Side-chain replacements in a nanobody directed at an Acidipila PDZ protein

The target is a PDZ domain-containing protein from Acidipila sp. EB88, and the sequence used may represent a single domain of it. The site is a surface of strands and adjoining loops, where exposed hydrophobic side chains lie among polar and charged ones.

Target sequence: MAEFFGVHTRGGLLVTVVNAGSPAANAGLAAGDVIVRASNRPVNSRSALAHAIRIGKGDAIPLAVLRDHREFILTLLPEKRKKF

Starting nanobody (VHH) sequence: QVQLVESGGGLVQAGGSLRLSCAASGYTSSINWMGWYRQAPGKERELVAGIDSNIDVTYYADSVKGRFTISRDNAKNTVYLQMNSLKPEDTAVYYCAAQDPRERFTLYWGQGTQVTVSS

This is the structural model for those sequences.
């Protein structure tokens, strides 16, 4: 579960560390980003994100991300083996 | 500035089909993501389907998997949503959205097209 480290906030999941070479890094997540949704599911914790990924069964997951006061989409490609 | 023009909405009986189209125009060098959202009265807007042209993948909400198909004409920056086996709960205003590579932090939106599915 070392894709990235994030903390719960009122507005979503604040990304604090993104591991190099991870699915989060490949999607373009950066420290300071706030993930607000994954696959139409509100996200404010790592466990909520993990749930959305599991339900997606390895498919690409659209993340709604706040950066610099703007919301945009990053596409997360989970690892093929799904070893979290 | 990117402009999105939606078409194809209307009234249809349950079990029927509609095809939505959304053409992007304006100065775009490349739009890397396009998608369809919908919003029913009193509900939050939800992402129905999306296509990421950088990595050539699609997304569908669980409620529409197997019934809806998104596709894109790469040359025209046009996205389509084929909607089959329509249900009354698909009734909503459908919005096209696109992400301009030069403005990565901004989604552009169309004006919306009404889809009404009667039983």

Residues are numbered sequentially along each chain, not by an antibody scheme. At the outset, the binder's CDR1 and CDR3 meet the target strand around F72 and I73, while CDR2 covers target S39, A60, P62 and T75. All structures and effects described here come from computational prediction of the interface, not from measurement. Each round is compared with the parent sequence, meaning the best design up to that point.

Round 1 makes the replacement Y59G in CDR2, where the tyrosine rests against target S39 and P62. The variant is a far poorer predicted binder. It cannot be placed on the target with confidence, so its contacts are unknown, but glycine probably leaves a gap and makes the backbone more flexible.

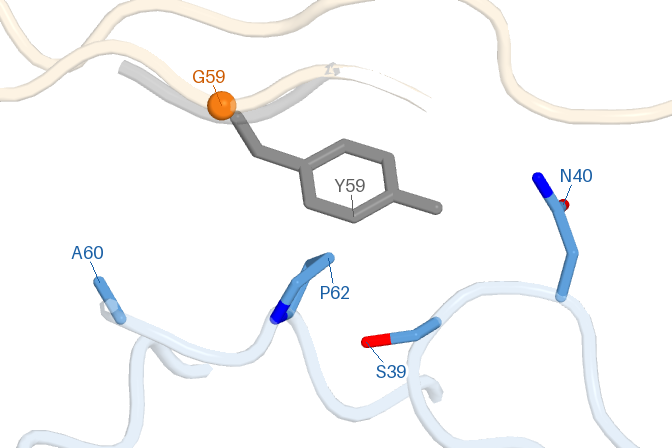
Y59G overlaid on the parent pose near target S39, N40, A60 and P62, with the old residue gray, the new one orange and target residues blue. The close-ups each come from a single predicted structure, whose polar contacts are dashed; only those that persist from model to model count as bonds in the text.

Round 2 tests F105E at a CDR3 position that lies against target F72. Predicted binding is about the same, and the parent sequence is kept. The glutamate still touches F72 and forms a salt bridge with target R67, which may compensate for the loss of the aromatic ring.

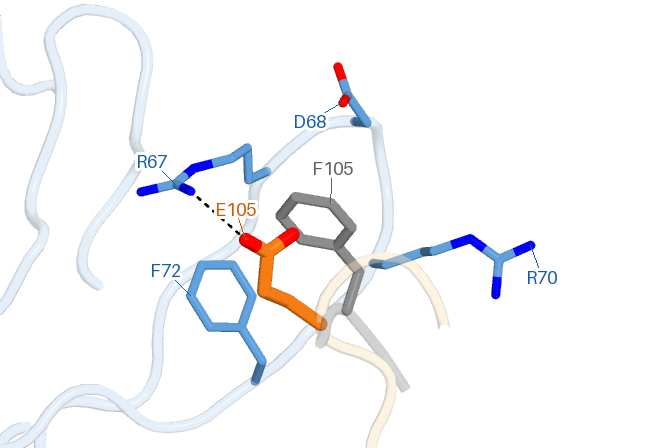
F105E beside target R67, D68, R70 and F72.

In round 3, Y59V puts a small branched residue in place of the tyrosine covering target S39 and P62. This design ranks lower. Valine contacts target A60 and P62 but not S39, and binder V57 loses its own contact with A60. The side chain appears too short to span this patch.

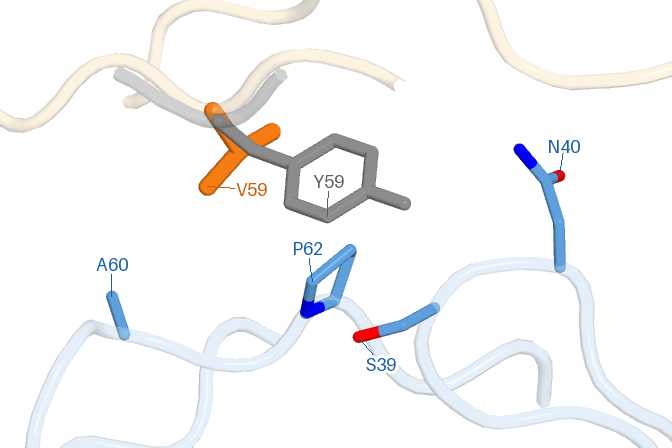
Y59V with target S39, N40, A60 and P62.

Round 4 introduces D52Y in CDR2, where the aspartate sits against target T75 and hydrogen bonds to it. The replacement is predicted to impair binding severely. No reliable arrangement of the complex emerges; plausibly, a bulky ring cannot fit where a short carboxylate meets the threonine.

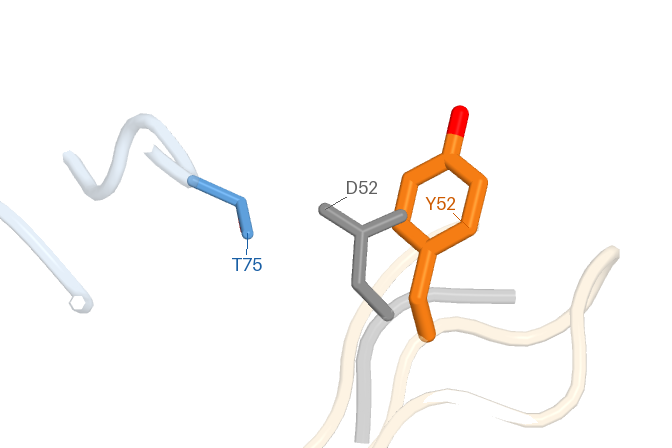
D52Y overlaid on the parent pose, with target T75.

Round 5 exchanges the tyrosine over target S39 and P62 for tryptophan, Y59W. The result is a better predicted binder and becomes the parent sequence. Tryptophan keeps both contacts and adds a hydrogen bond to S39. The predicted order, from glycine through valine and tyrosine to tryptophan, suggests that this patch rewards a broad ring that can cover the proline while reaching the serine.

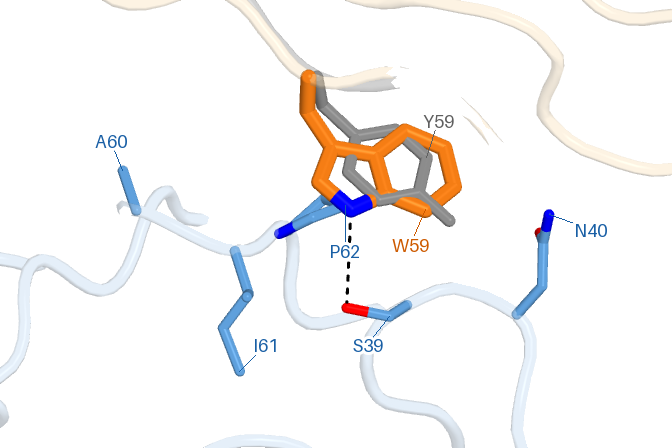
Y59W among target S39, N40, A60, I61 and P62.

Round 6 turns to CDR1 with W33T, replacing a tryptophan that leans on target I73. The variant is predicted to bind much worse. Threonine makes no persistent contact with the target, probably because it lacks the reach to bury the hydrophobic isoleucine.

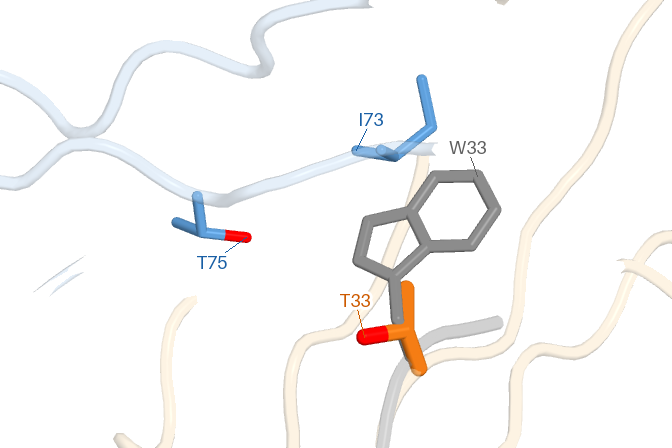
W33T near target I73 and T75.

In round 7, D52T replaces the aspartate that is hydrogen bonded to target T75. The design ranks far lower, and its position on the target is uncertain. Since a small hydroxyl residue fares badly just as tyrosine does, bulk alone is an unlikely explanation, and the geometry or charge of the carboxylate may be what matters.

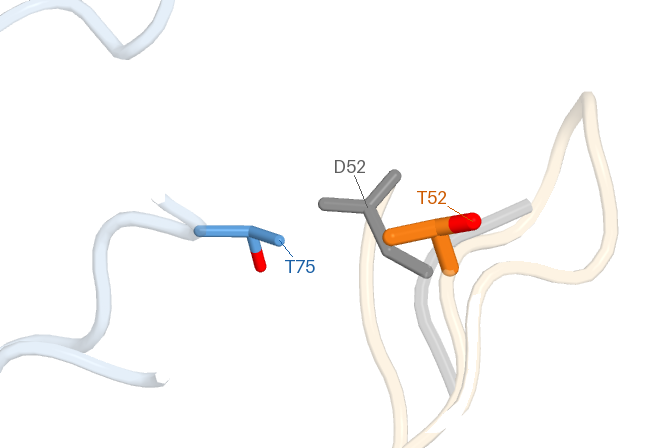
D52T and target T75.

Round 8 makes T106S in CDR3, removing a methyl group from a residue that hydrogen bonds to target R70. The ranking hardly moves, and the replacement is not retained. Serine only grazes R70, and a salt bridge between binder R104 and target D68 also disappears. These polar contacts seem to contribute little in this background.

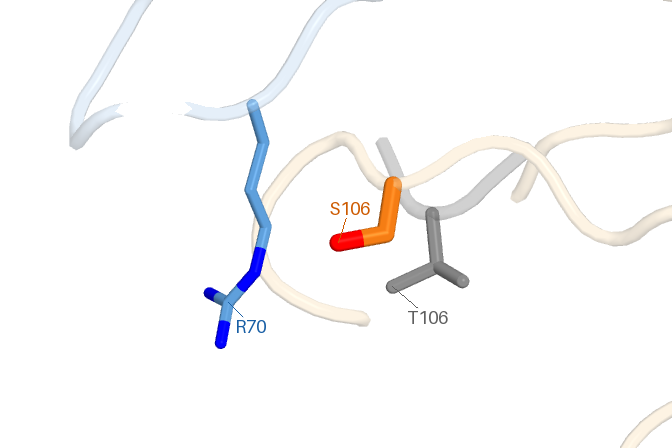
T106S next to target R70.

Round 9 combines I55L+F105P. In the parent sequence, the CDR2 isoleucine touches target T75, and the CDR3 phenylalanine touches target F72 and L74. The pair is predicted to improve binding, and both are carried forward. Leucine reaches target L77 as well as T75, while proline keeps the F72 contact. Binder L107 now lies against target E71 and forms a backbone-to-backbone hydrogen bond with it, and binder T106 trades its hydrogen bond to target R70 for simple packing. Proline may shape the loop to suit the strand, but the contributions of the two replacements cannot be separated.

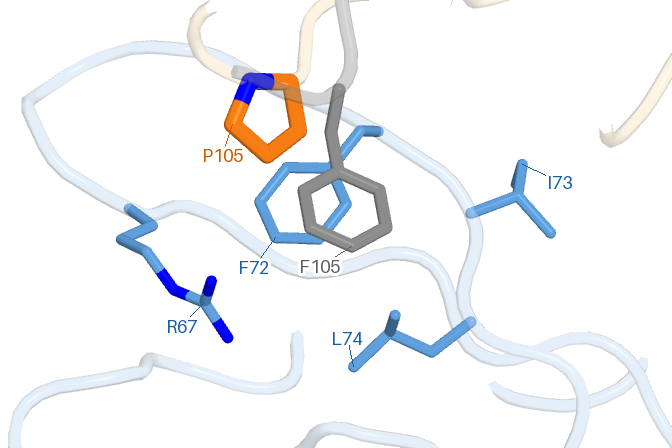
F105P with target R67, F72, I73 and L74.

Round 10 tests W33S+L107F. The tryptophan covers target I73, while the CDR3 leucine lies along target E71, F72 and I73, with its backbone bonded to E71. This variant is a poorer predicted binder. Serine has no steady partner, and phenylalanine retains F72 and I73 but not E71. Binder V57 and W59 lose target A60 and S39, respectively. Salt bridges appear from binder D62 and K65 to target R41 and D59, as does a backbone hydrogen bond from binder P101 to target R70. Such scattered changes suggest that the whole nanobody shifts, though neither replacement can be singled out as the cause.

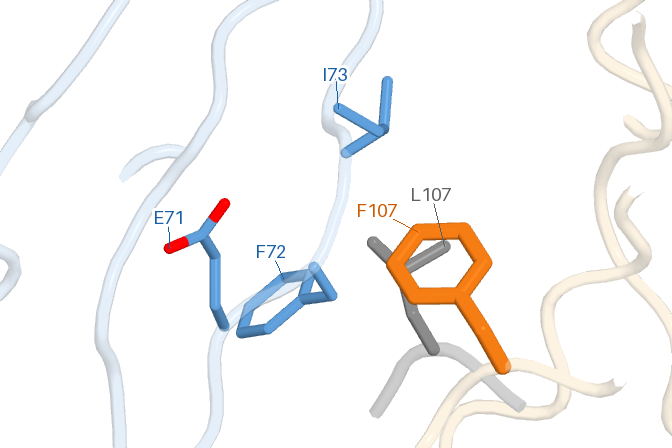
L107F alongside target E71, F72 and I73.

In round 11, R104L replaces a CDR3 arginine that sits close to the similarly charged target R70. The design ranks higher and is adopted as the parent sequence. Leucine settles on target F72, binder P105 gains contacts with target R67 and R70, and binder D62 forms a salt bridge with target R41. In exchange, binder L55 leaves target L77, binder T106 stops packing against R70, and binder L107 loses its backbone bond to target E71. Relief of charge repulsion, together with nonpolar cover for F72, probably outweighs these losses.

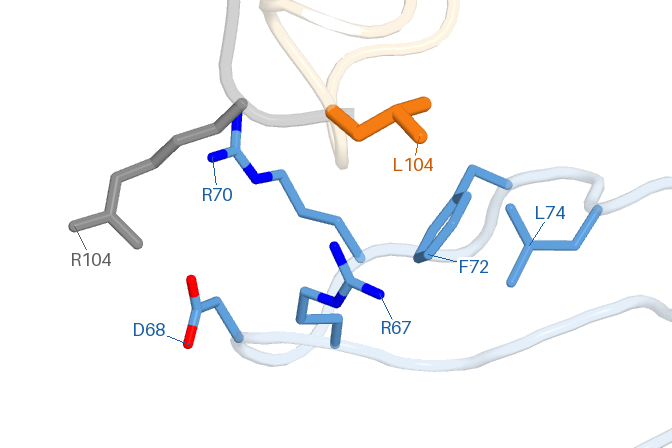
R104L among target R67, D68, R70, F72 and L74.

Round 12 applies P105S to the proline now nestled against target R67, R70 and F72. It is predicted to impair binding greatly. Serine keeps R67 and F72 but loses R70, while binder L107 gains contact with F72. These modest differences do not fully explain so large an effect, and the loss of proline's backbone constraint may contribute.

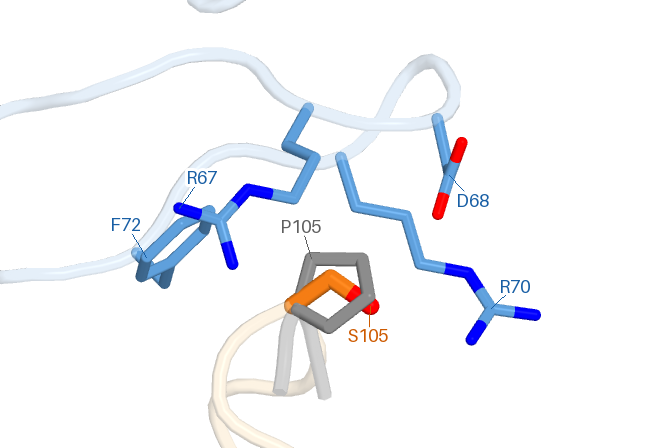
P105S beside target R67, D68, R70 and F72.

Round 13 introduces L55Y where the CDR2 leucine contacts target T75. The variant is predicted to bind about equally well, so leucine stays. Tyrosine touches target T75 and L77 and hydrogen bonds to the backbone of target N26. The position apparently has room for a ring, although the added contacts bring no clear benefit.

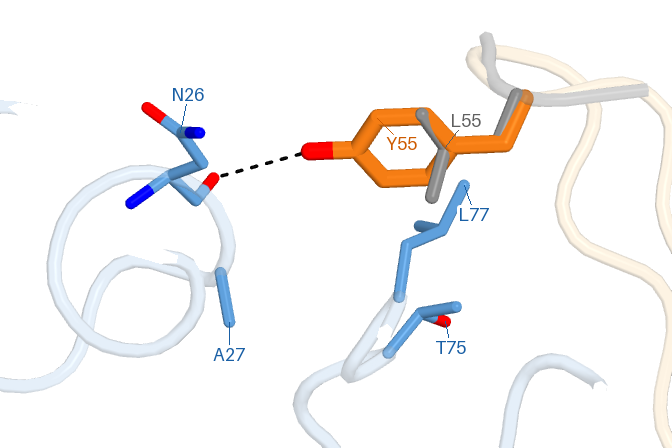
L55Y with target N26, A27, T75 and L77.

In round 14, D56E lengthens a CDR2 side chain that has no consistent contact with the target. The design ranks about level with the parent sequence, which is kept. Glutamate likewise finds no partner, and preserving the charge at an unengaged position presumably disturbs little.

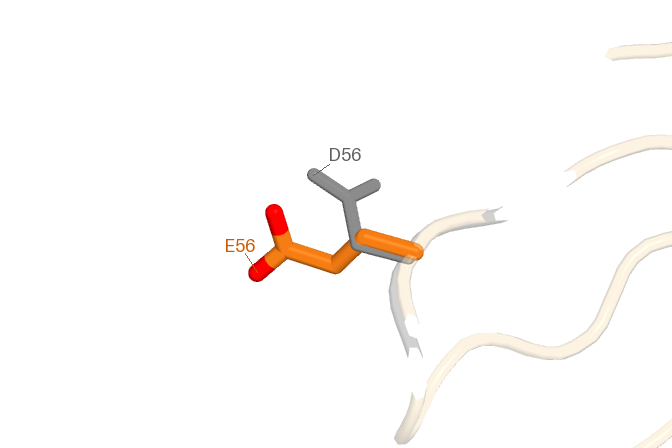
D56E, with no target residue near enough to be drawn.

Round 15 pairs L55G+L107I. The first leucine rests on target T75, whereas the second only brushes target E71 and F72. Together the replacements give a much poorer predicted binder, with no dependable model of the complex. Glycine may uncover T75 and loosen CDR2, or the β-branched isoleucine may disturb CDR3; neither is tested alone.

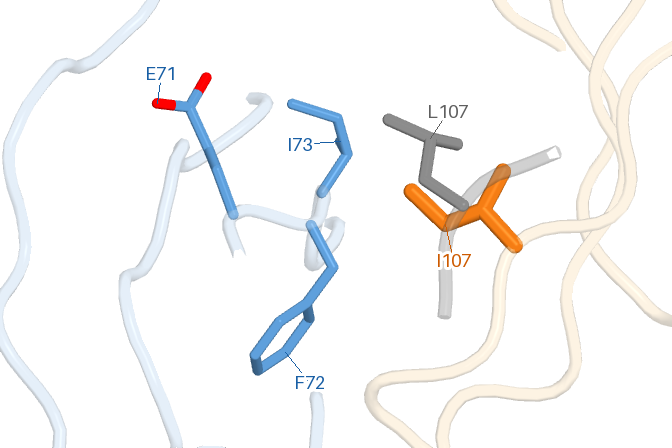
L107I near target E71, F72 and I73.

Round 16 makes L55P+P105L, altering the leucine on target T75 and the proline against target R67, R70 and F72. The variant ranks far below the parent sequence, and no binding orientation can be assigned with confidence. Adding a proline to CDR2 while removing one from CDR3 could distort either loop or both.

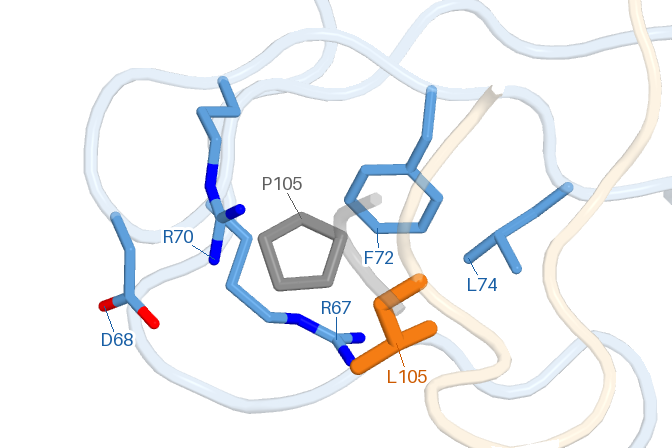
P105L overlaid on the parent pose, with target R67, D68, R70, F72 and L74.

In round 17, L107R places a long, charged side chain where leucine makes only glancing contact with target E71 and F72. Predicted binding is essentially unchanged, and the replacement is not carried forward. Arginine lies against F72 without forming a salt bridge to E71, which suggests that the position is peripheral enough to tolerate a charge.

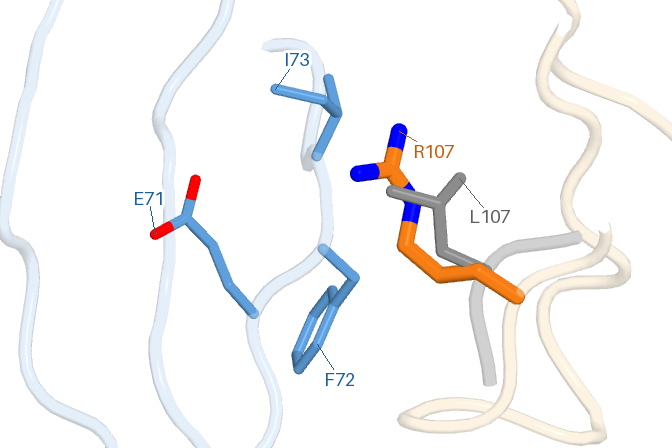
L107R beside target E71, F72 and I73.

Round 18 tests Q99I+L107V in CDR3. The glutamine contacts target I73 and hydrogen bonds to its backbone, while the leucine skims target E71 and F72. The design is predicted to bind far worse and yields no trustworthy pose. An isoleucine side chain cannot supply that hydrogen bond, which is a plausible cause given that position 107 accepts arginine. However, both variants with a β-branched residue at 107 fare badly, so valine may share responsibility.

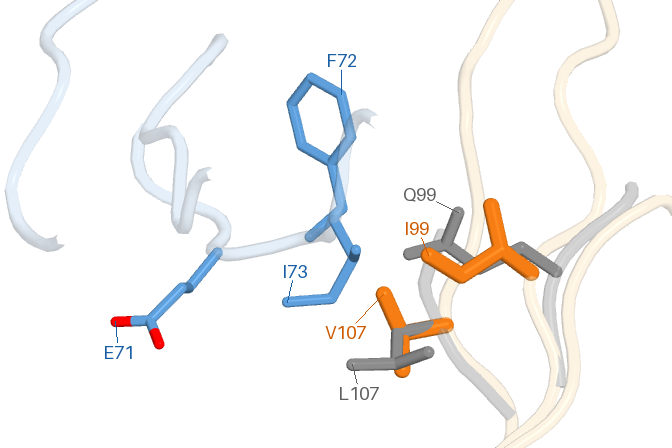
Q99I+L107V overlaid on the parent pose, with target E71, F72 and I73.

Round 19 introduces L104V+P105L at adjacent residues that both touch target F72, with the proline also meeting target R67 and R70. The combination is predicted to impair binding. Valine contacts R70 instead of F72, and the new leucine keeps only F72. The salt bridge from binder D62 to target R41 and the hydrogen bond from binder T106 to R70 are lost. Binder L55 regains target L77, T106 packs against R70 again, and binder L107 recovers its backbone bond to target E71. The pair thus appears to undo much of the rearrangement seen with R104L.

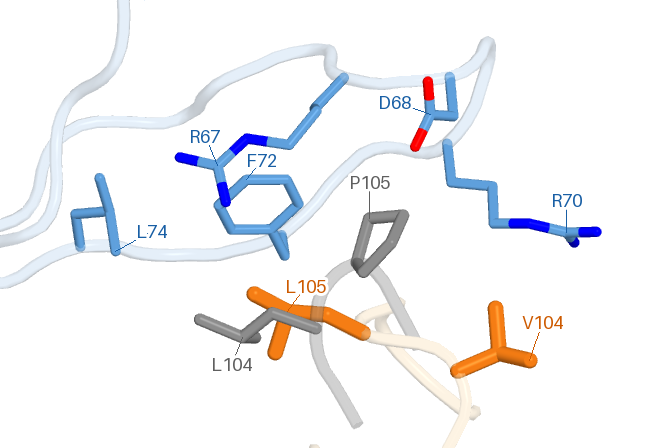
L104V+P105L among target R67, D68, R70, F72 and L74.

The best design overall is the parent sequence established in round 11, which carries I55L+Y59W+R104L+F105P. It is a far better predicted binder than the starting nanobody, and its interface is modelled with confidence.

Final sequence: QVQLVESGGGLVQAGGSLRLSCAASGYTSSINWMGWYRQAPGKERELVAGIDSNLDVTWYADSVKGRFTISRDNAKNTVYLQMNSLKPEDTAVYYCAAQDPRELPTLYWGQGTQVTVSS

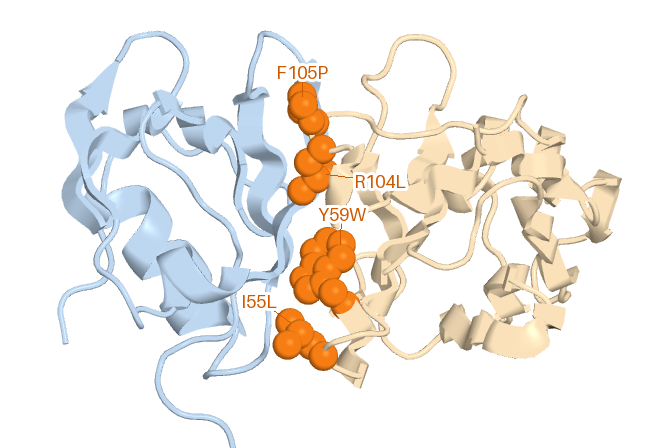
The final complex, with the target pale blue, the binder pale orange and the side chains that differ from the start as orange spheres.

The predictions favor a binder that covers the target's exposed nonpolar residues and keeps well-placed hydrogen bonds alongside them. Tryptophan suits binder position 33, over target I73, and position 59, where it spans target S39, N40 and P62. Aspartate is preferred at binder position 52, bonded to target T75, and either leucine or tyrosine serves at 55. In CDR3, the favored residues are leucine at 104, on target F72, and proline at 105, against target R67, R70 and F72. Binder Q99, bonded to the backbone of target I73, is probably worth keeping, although the evidence comes from a paired replacement. Binder L47, V57, D62 and T106 complete the modelled interface.

The predictions argue against small side chains at binder positions 33 and 59, tyrosine or threonine at 52, arginine at 104 near target R70, and giving up the proline at 105 once L104 is present. Glycine or proline at 55 and β-branched residues at 107 are suspect, though seen only in combination. An added salt bridge or hydrogen bond, as with F105E or L55Y, does not by itself ensure better predicted binding.